Nanobody design against a gp53-like domain-containing protein from Enterobacteriaceae

Target sequence: MSFFSSNMSTNGYSKLPGGLIIQWGWFAVDTTNGVVSNKYVNLPIAMPTALLSVIAMFSTQDPSVRYVGFNTALTSRSQVNFTYVTPTTNSIFFIVMGC

Starting nanobody, numbered sequentially along the chain: QVQLQESGGGSVQAGGSLRLSCVASGSGYRFTEMDWYRQAPGKQRELVAGIYPNGHARYGDFVKGRFTISRDNAKNTVYLQMDSLKPEDTAVYYCAADVTRPGVIAPGYWGHGTQVTVSS

Predicted complex (target, then binder):
């Protein structure tokens, strides 16, 4: 096993020296028909101490009508509440950092 | 700065019920998810249940409908109603809370724990 704990799956994580943890993944979304929708997405593992940063984007050729954010009031060390608008079904890919 | 105080633990016979409470204190914080975890001797700490301010709740698979989490946002208090208790539920139960504040998305805090003992 590696010196650093990891799960290198499509939804995975890597624990780095100094206690930094990166986690990544994706999830599917349906059309929102012009209305903001949201989804609670579990992280591969819970962050032991804090979730520090969330980055996400749609997998799309046309980002002009697709928007993604996250709701801090509904986000925890183990789950992110992503908010989004999309005119079609699609995938959102994310990376989070924490400790 | 943020403090979590659990109460409601104790001893009961199998099949009985307990209601745990946890009060979060600390000025200037907005609490996101509040959770109950448990840890039995020799085992890793595991999620029992969690709940967000809007009432959205989640449970560990082992709960199987026996426990109910709820919260009172005005009091920053989370509750765990534990019914149909089994000896296997014997553990220290910990309250946990996540918060939002400038520069940090969800720092976490832990309570000191309350013992639950279920005798056969």
């Amino acid at each position: 096993m590696s010196f650093f704990s990891s799960n290198m799956s499509t939804n995975g994580y890597s624990k780095l020296p100094g206690g930094l943890i990166i986690q990544w993944g994706w999830f599917a979304v349906d059309t929102t028909n012009g209305v903001v929708s949201n989804k609670y997405v579990n992280l591969p593992i819970a962050m032991p101490t804090a979730l520090l940063s969330v980055i996400a984007m749609f997998s799309t050729q046309d980002p002009s009508v697709r928007y993604v954010g996250f709701n801090t009031a509904l986000t925890s060390r183990s789950q992110v509440n992503f908010t989004y608008v999309t005119p079609t079904t699609n995938s959102i890919f994310f990376i989070v950092m924490g400790c | 700065q943020v403090q979590l105080q659990e109460s409601g633990g104790g001893s009961v016979q199998a099949g009985g019920s307990l209601r745990l409470s946890c009060v979060a204190s600390g000025s200037g914080y907005r609490f996101t998810e509040m959770d109950w975890y448990r840890q039995a001797p020799g085992k890793q700490r595991e999620l029992v249940a969690g709940i967000y301010p809007n009432g959205h709740a989640r449970y560990g698979d082992f709960v199987k409908g026996r426990f109910t989490i709820s919260r009172d946002n005005a009091k920053n208090t989370v509750y765990l109603q534990m019914d149909s208790l089994k000896p296997e539920d014997t553990a220290v139960y910990y309250c946990a809370a996540d918060v939002t504040r400038p520069g940090v998305i969800a720092p976490g805090y832990w309570g000191h724990g309350t013992q639950v003992t279920v005798s056969s």

All structures and binding effects described here are computed, not measured.

1. I105P, in CDR3, is predicted to impair binding. In the parent, the best design so far, I105 packs against target L51, L52 and F70 and shares a backbone hydrogen bond with L51. The mutant cannot be placed reliably on the target. Proline lacks both a backbone NH and isoleucine's reach, so it may disturb pairing and packing together.

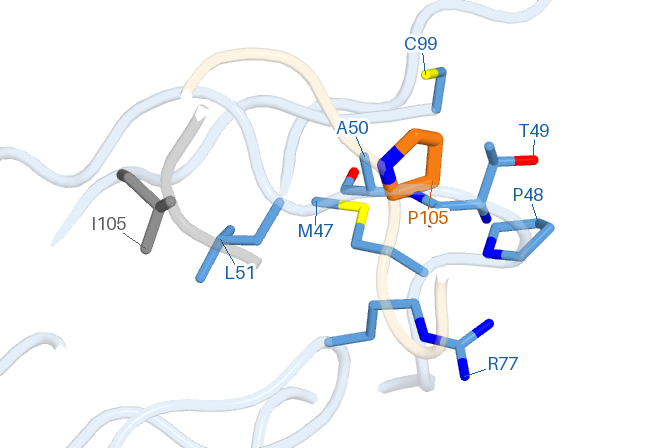
I105P overlaid on the parent's pose near target A50 and L51, with the old side chain gray, the new one orange and target residues blue. These views use one predicted model apiece and draw its polar contacts as dashes; the text follows the consensus of the predictions, so the two can differ.

2. A106S, in CDR3, comes out far behind in the prediction. The alanine rests against target S76, whereas the serine mutant finds no dependable binding position. The added hydroxyl may be hard to accommodate in a snug spot.

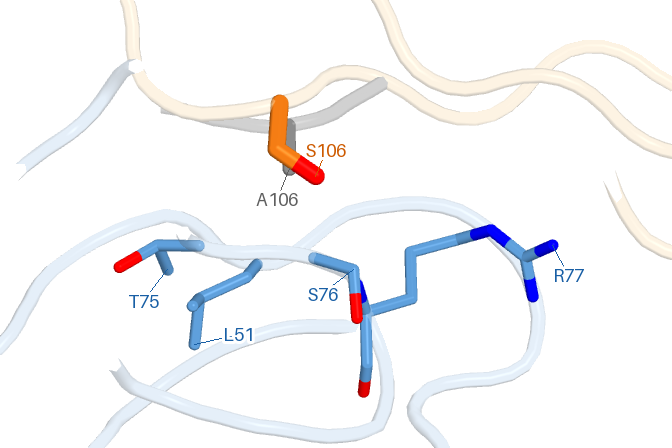
A106S beside target L51, T75, S76 and R77.

3. Y109F, in CDR3, is predicted to impair binding severely. Y109 only grazes target R77, yet removing its hydroxyl leaves the modelled complex uncertain. The contacts do not explain this.

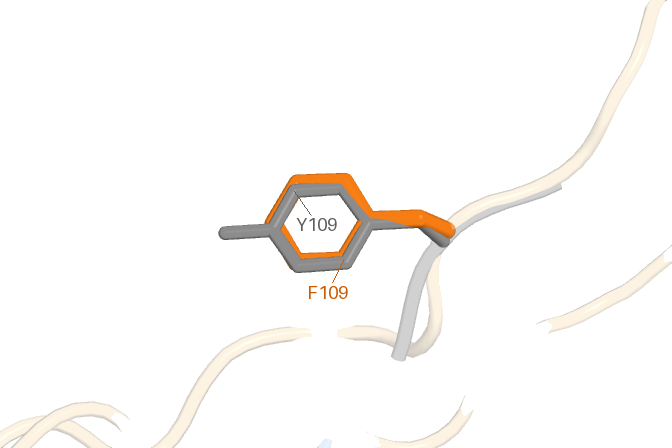
Y109F overlaid on the parent's pose, with no target residue near enough to draw.

4. With A106G, predicted binding improves, and this mutant becomes the parent. Glycine gives up the contact with target S76 and just brushes T49, A50 and R77. Binder V104 gains packing on target L52, while binder D98 and T100 lose theirs on target S76 and T72, and binder G108 loses its backbone bond to target T49. Added flexibility may let CDR3 settle differently, though the contacts show no obvious net gain.

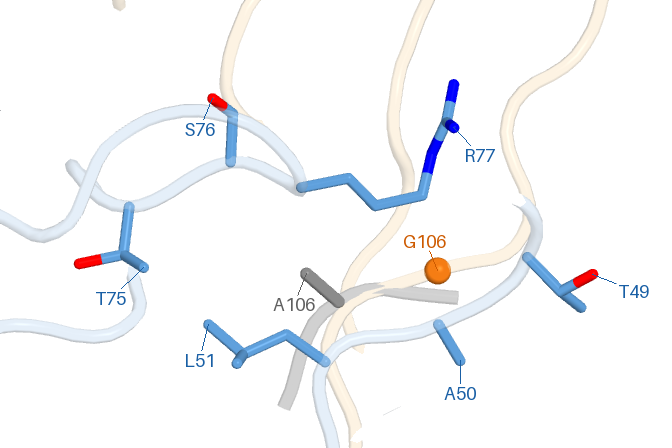
A106G among target T49, A50, L51, S76 and R77.

5. E33R, in CDR1, falls behind the parent in the prediction. The glutamate touches and hydrogen-bonds to target S76. Arginine keeps the touch but bonds to target S78 instead, and binder R58 loses its hold on target S78 and Q79. The two arginines may compete for the same patch.

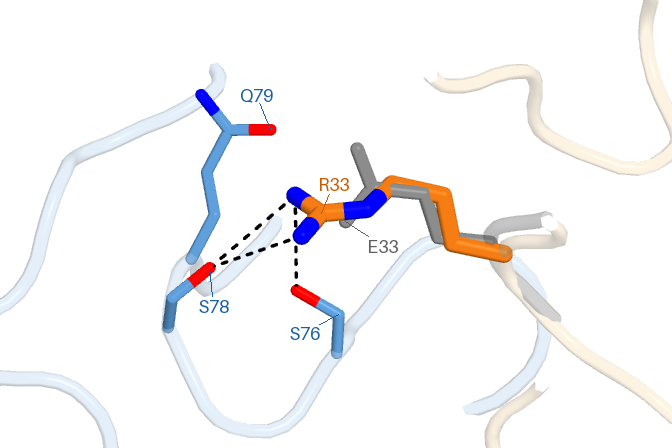
E33R beside target S76, S78 and Q79.

6. R58F/I105T, in CDR2 and CDR3, brings a large drop in predicted binding. In the parent, R58 hydrogen-bonds to target S78 and lies against Q79, while I105 keeps its backbone bond and now packs on target L51, T72, T75 and S76. The mutant has no trustworthy docked arrangement. Losing either the polar group at 58 or the hydrophobic bulk at 105 could be responsible.

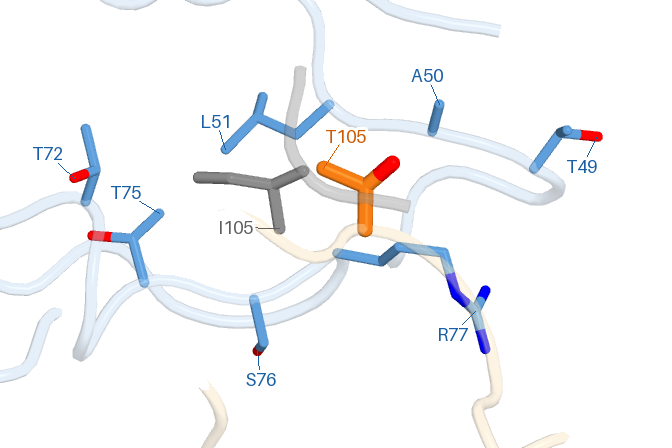
The I105T change of the pair, near target L51, T72, T75 and S76.

7. I105Q also comes out far behind in the prediction. Isoleucine's backbone bond and packing around target L51 give way to a complex that cannot be modelled with confidence. Glutamine is long enough, but its polar amide probably suits this partly hydrophobic surface poorly.

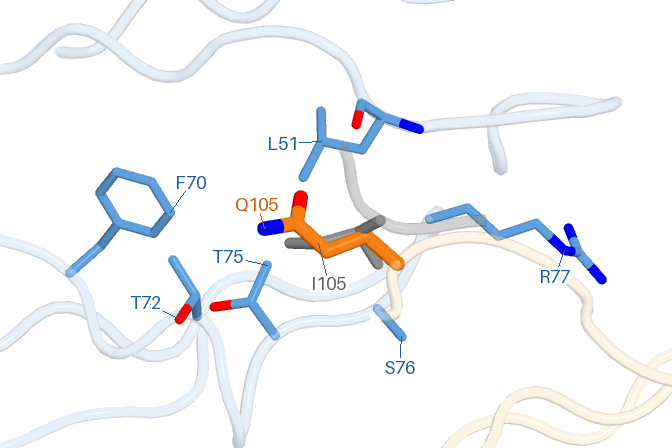
I105Q near target L51, F70, T72 and T75.

8. D98W, in CDR3, is predicted to impair binding heavily. The aspartate lies against target R77, forming a salt bridge with its side chain and a hydrogen bond with its backbone. No reliable placement emerges with tryptophan, plausibly because the bulky, neutral ring cannot replace that charge pairing.

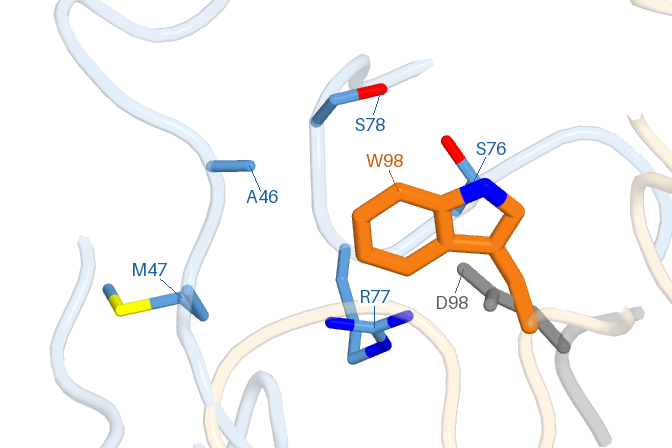
D98W overlaid on the parent's pose near target S76, R77 and S78.

9. N54D, in CDR2, comes out ahead in the prediction and is carried forward with A106G. Both side chains hydrogen-bond to target Y40 and rest on L74. A carboxylate may accept the tyrosine's hydrogen bond more strongly than an amide does, but the unchanged contacts cannot confirm this.

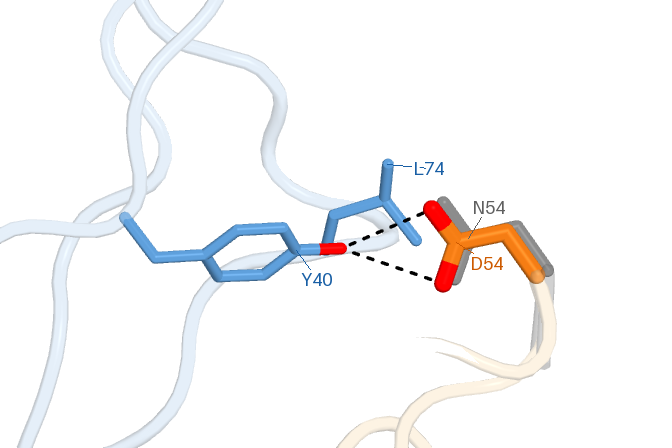
N54D beside target Y40 and L74.

10. R58K is predicted to impair binding. Arginine hydrogen-bonds to target S78 and packs against Q79, while lysine scarcely reaches either. Positive charge alone seems insufficient, and the longer reach and flat guanidinium group of arginine probably matter.

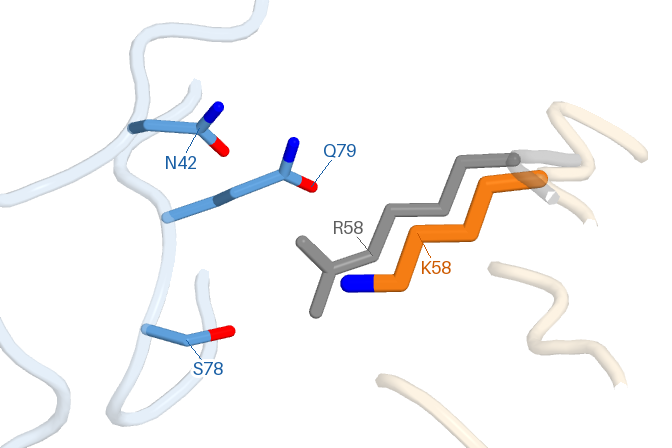
R58K near target N42, S78 and Q79.

11. G106A/P107E, both in CDR3, is predicted to improve binding and becomes the parent, keeping N54D. Where glycine made only glancing contact, the restored alanine forms a backbone bond with target L51 and packs on S76 and R77. E107, like the proline, stays at the fringe near target T49 and R77. Binder I105 gains packing on target L52 and S53. Binder T32 trades a backbone bond to target A73 for packing there, and loses packing on target T75 and S76. Neither change is tested alone on this parent, but glycine's earlier advantage suggests that position 106 depends on the surrounding sequence.

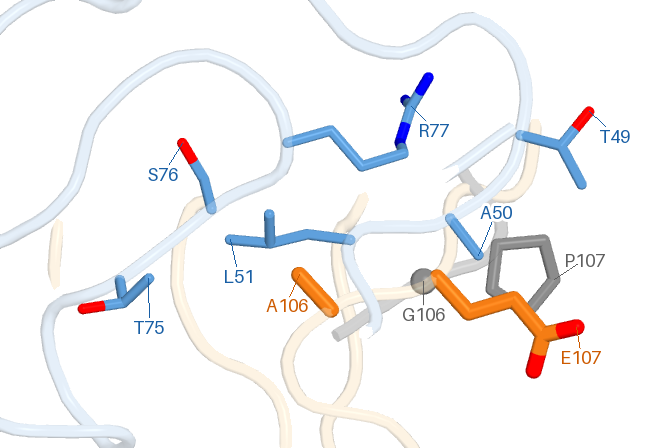
G106A/P107E beside target T49, A50, L51, S76 and R77.

12. T32N, in CDR1, leaves predicted binding about level, and the parent stays. Both residues pack on target A73 and hydrogen-bond to the backbone of T75, and asparagine also bonds to that of T72. Binder R58 regains a bond to target S78 that this parent lacks, and binder E107 settles against target A50. The new bonds may merely replace bonds to water.

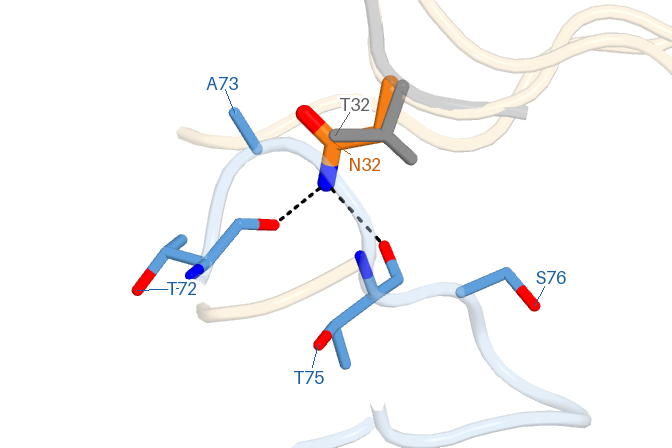
T32N near target T72, A73, T75 and S76.

13. Y52F, in CDR2, makes little difference to the prediction and is not kept. Phenylalanine preserves the packing on target Y40, L74, T75, S76 and Q79 but loses the hydrogen bonds to S76 and Q79. Binder R58 also slips off target Q79. The ring, more than the hydroxyl, appears to do the work.

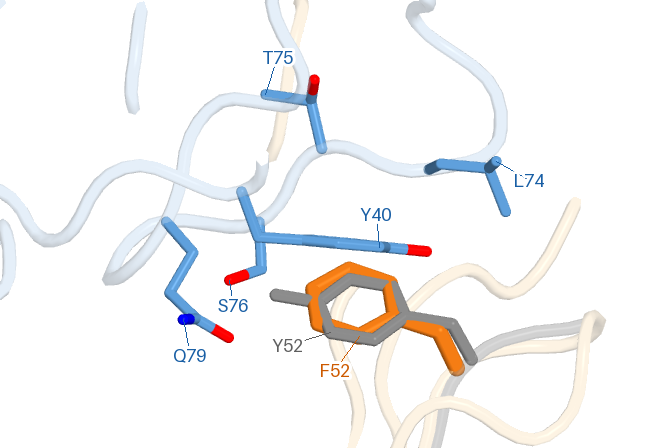
Y52F against target Y40, L74, T75, S76 and Q79.

14. P53N, in CDR2, comes out behind in the prediction. Proline packs on target L74, whereas asparagine only skims A73 and L74, although binder R58 recovers its bond to target S78. Proline probably supplies both a compact nonpolar contact and a useful constraint on the loop.

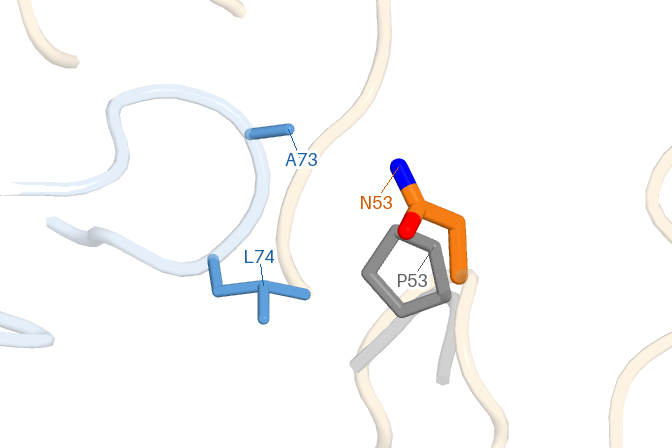
P53N beside target A73 and L74.

15. P53Y is likewise predicted to impair binding. Tyrosine replaces the packing on target L74 with no lasting contact, and binder D54 loses its hydrogen bond to target Y40. Binder R58 again bonds to target S78 without making up the loss. This fits the idea that proline shapes CDR2 and positions its neighbor.

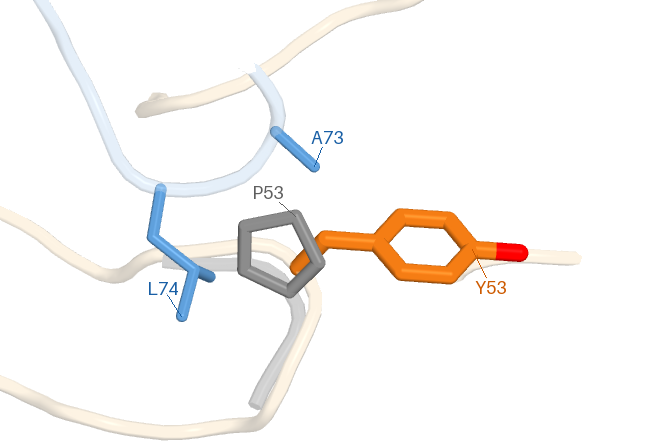
P53Y beside target A73 and L74.

16. I105N trails the parent in the prediction. Isoleucine now packs across target L51, L52, S53, V54, F70 and T75. Asparagine keeps the backbone bond to target L51 and adds a hydrogen bond to the backbone of L52, but packs only on L51 and F70. As the other changes here suggest, broad hydrophobic contact seems hard to replace.

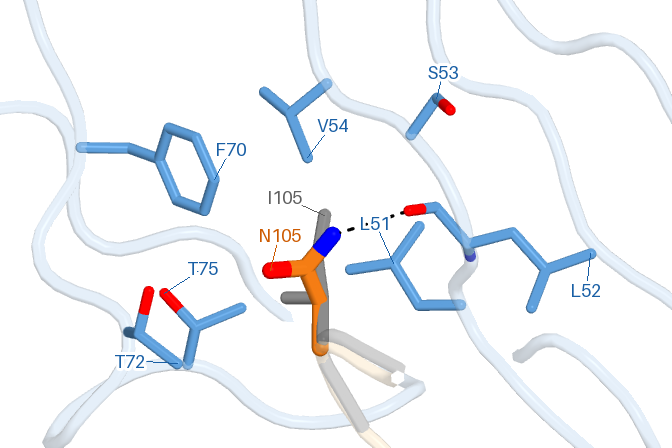
I105N among target L51, L52, S53, V54, F70 and T75.

17. With A106F, predicted binding is impaired. Phenylalanine retains alanine's backbone bond to target L51 but leaves S76 and R77 to pack on L51, F70, T72 and T75. Binder I105 loses its bond and packing with target L51, and binder T100 loses target T72, though binder V104 gains target F70. The ring appears to take over the isoleucine's space, so a small residue suits 106 better.

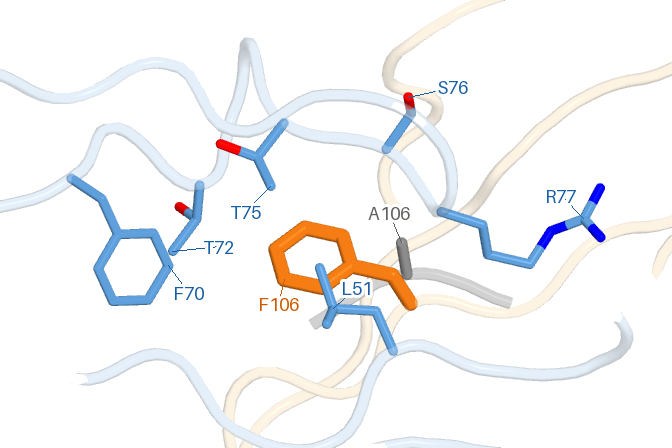
A106F among target L51, F70, T72, T75, S76 and R77.

18. G108S, in CDR3, comes out behind in the prediction. Serine keeps glycine's backbone bond to target T49 and adds packing and a hydrogen bond with R77. Binder R58 and E107 also gain contact with target S78 and A50, respectively. These gains do not explain the result, though the loop may need a backbone shape that glycine adopts more easily.

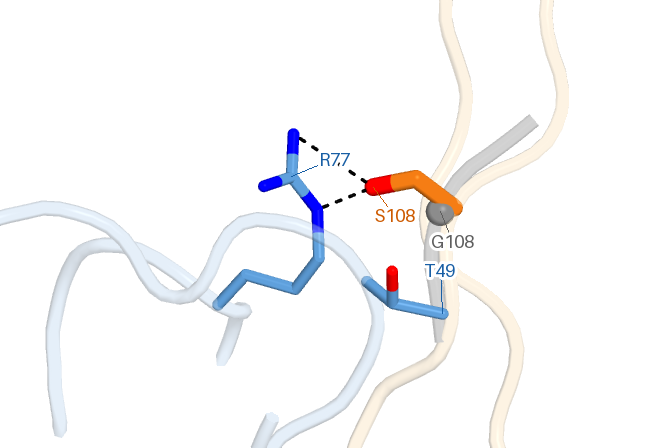
G108S beside target T49 and R77.

The best design overall is mutant 11, which differs from the start by N54D/P107E, since position 106 returns to alanine. It comes out far ahead of the start in the prediction, with moderate confidence in the modelled interface.

Final nanobody: QVQLQESGGGSVQAGGSLRLSCVASGSGYRFTEMDWYRQAPGKQRELVAGIYPDGHARYGDFVKGRFTISRDNAKNTVYLQMDSLKPEDTAVYYCAADVTRPGVIAEGYWGHGTQVTVSS

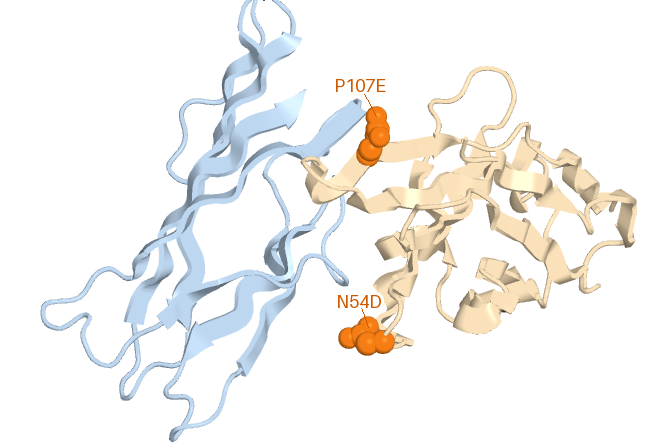
The whole final complex, with the target pale blue, the binder pale orange and the side chains that differ from the start as orange spheres.

The predictions favor a CDR3 that pairs through its backbone with target T49 and L51 and lays a hydrophobic side chain, binder I105, across target L51, L52, V54 and F70. Next to it, they favor a small residue without a hydroxyl at 106, best as alanine followed by E107, and glycine at 108. Target R77 appears to want an acidic partner, supplied by binder D98.

Around target Y40, L74 and Q79, the predictions favor an aromatic ring at binder 52, proline at 53, aspartate at 54 and arginine at 58, with binder E33 bonding to target S76. Tyrosine or phenylalanine serves at 52, and threonine or asparagine at 32. They disfavor proline or polar side chains at 105, bulky rings at 53, 98 or 106, charge reversal at 33 and, for unclear reasons, loss of the hydroxyl of binder Y109. Extra hydrogen bonds alone do not reliably improve predicted binding.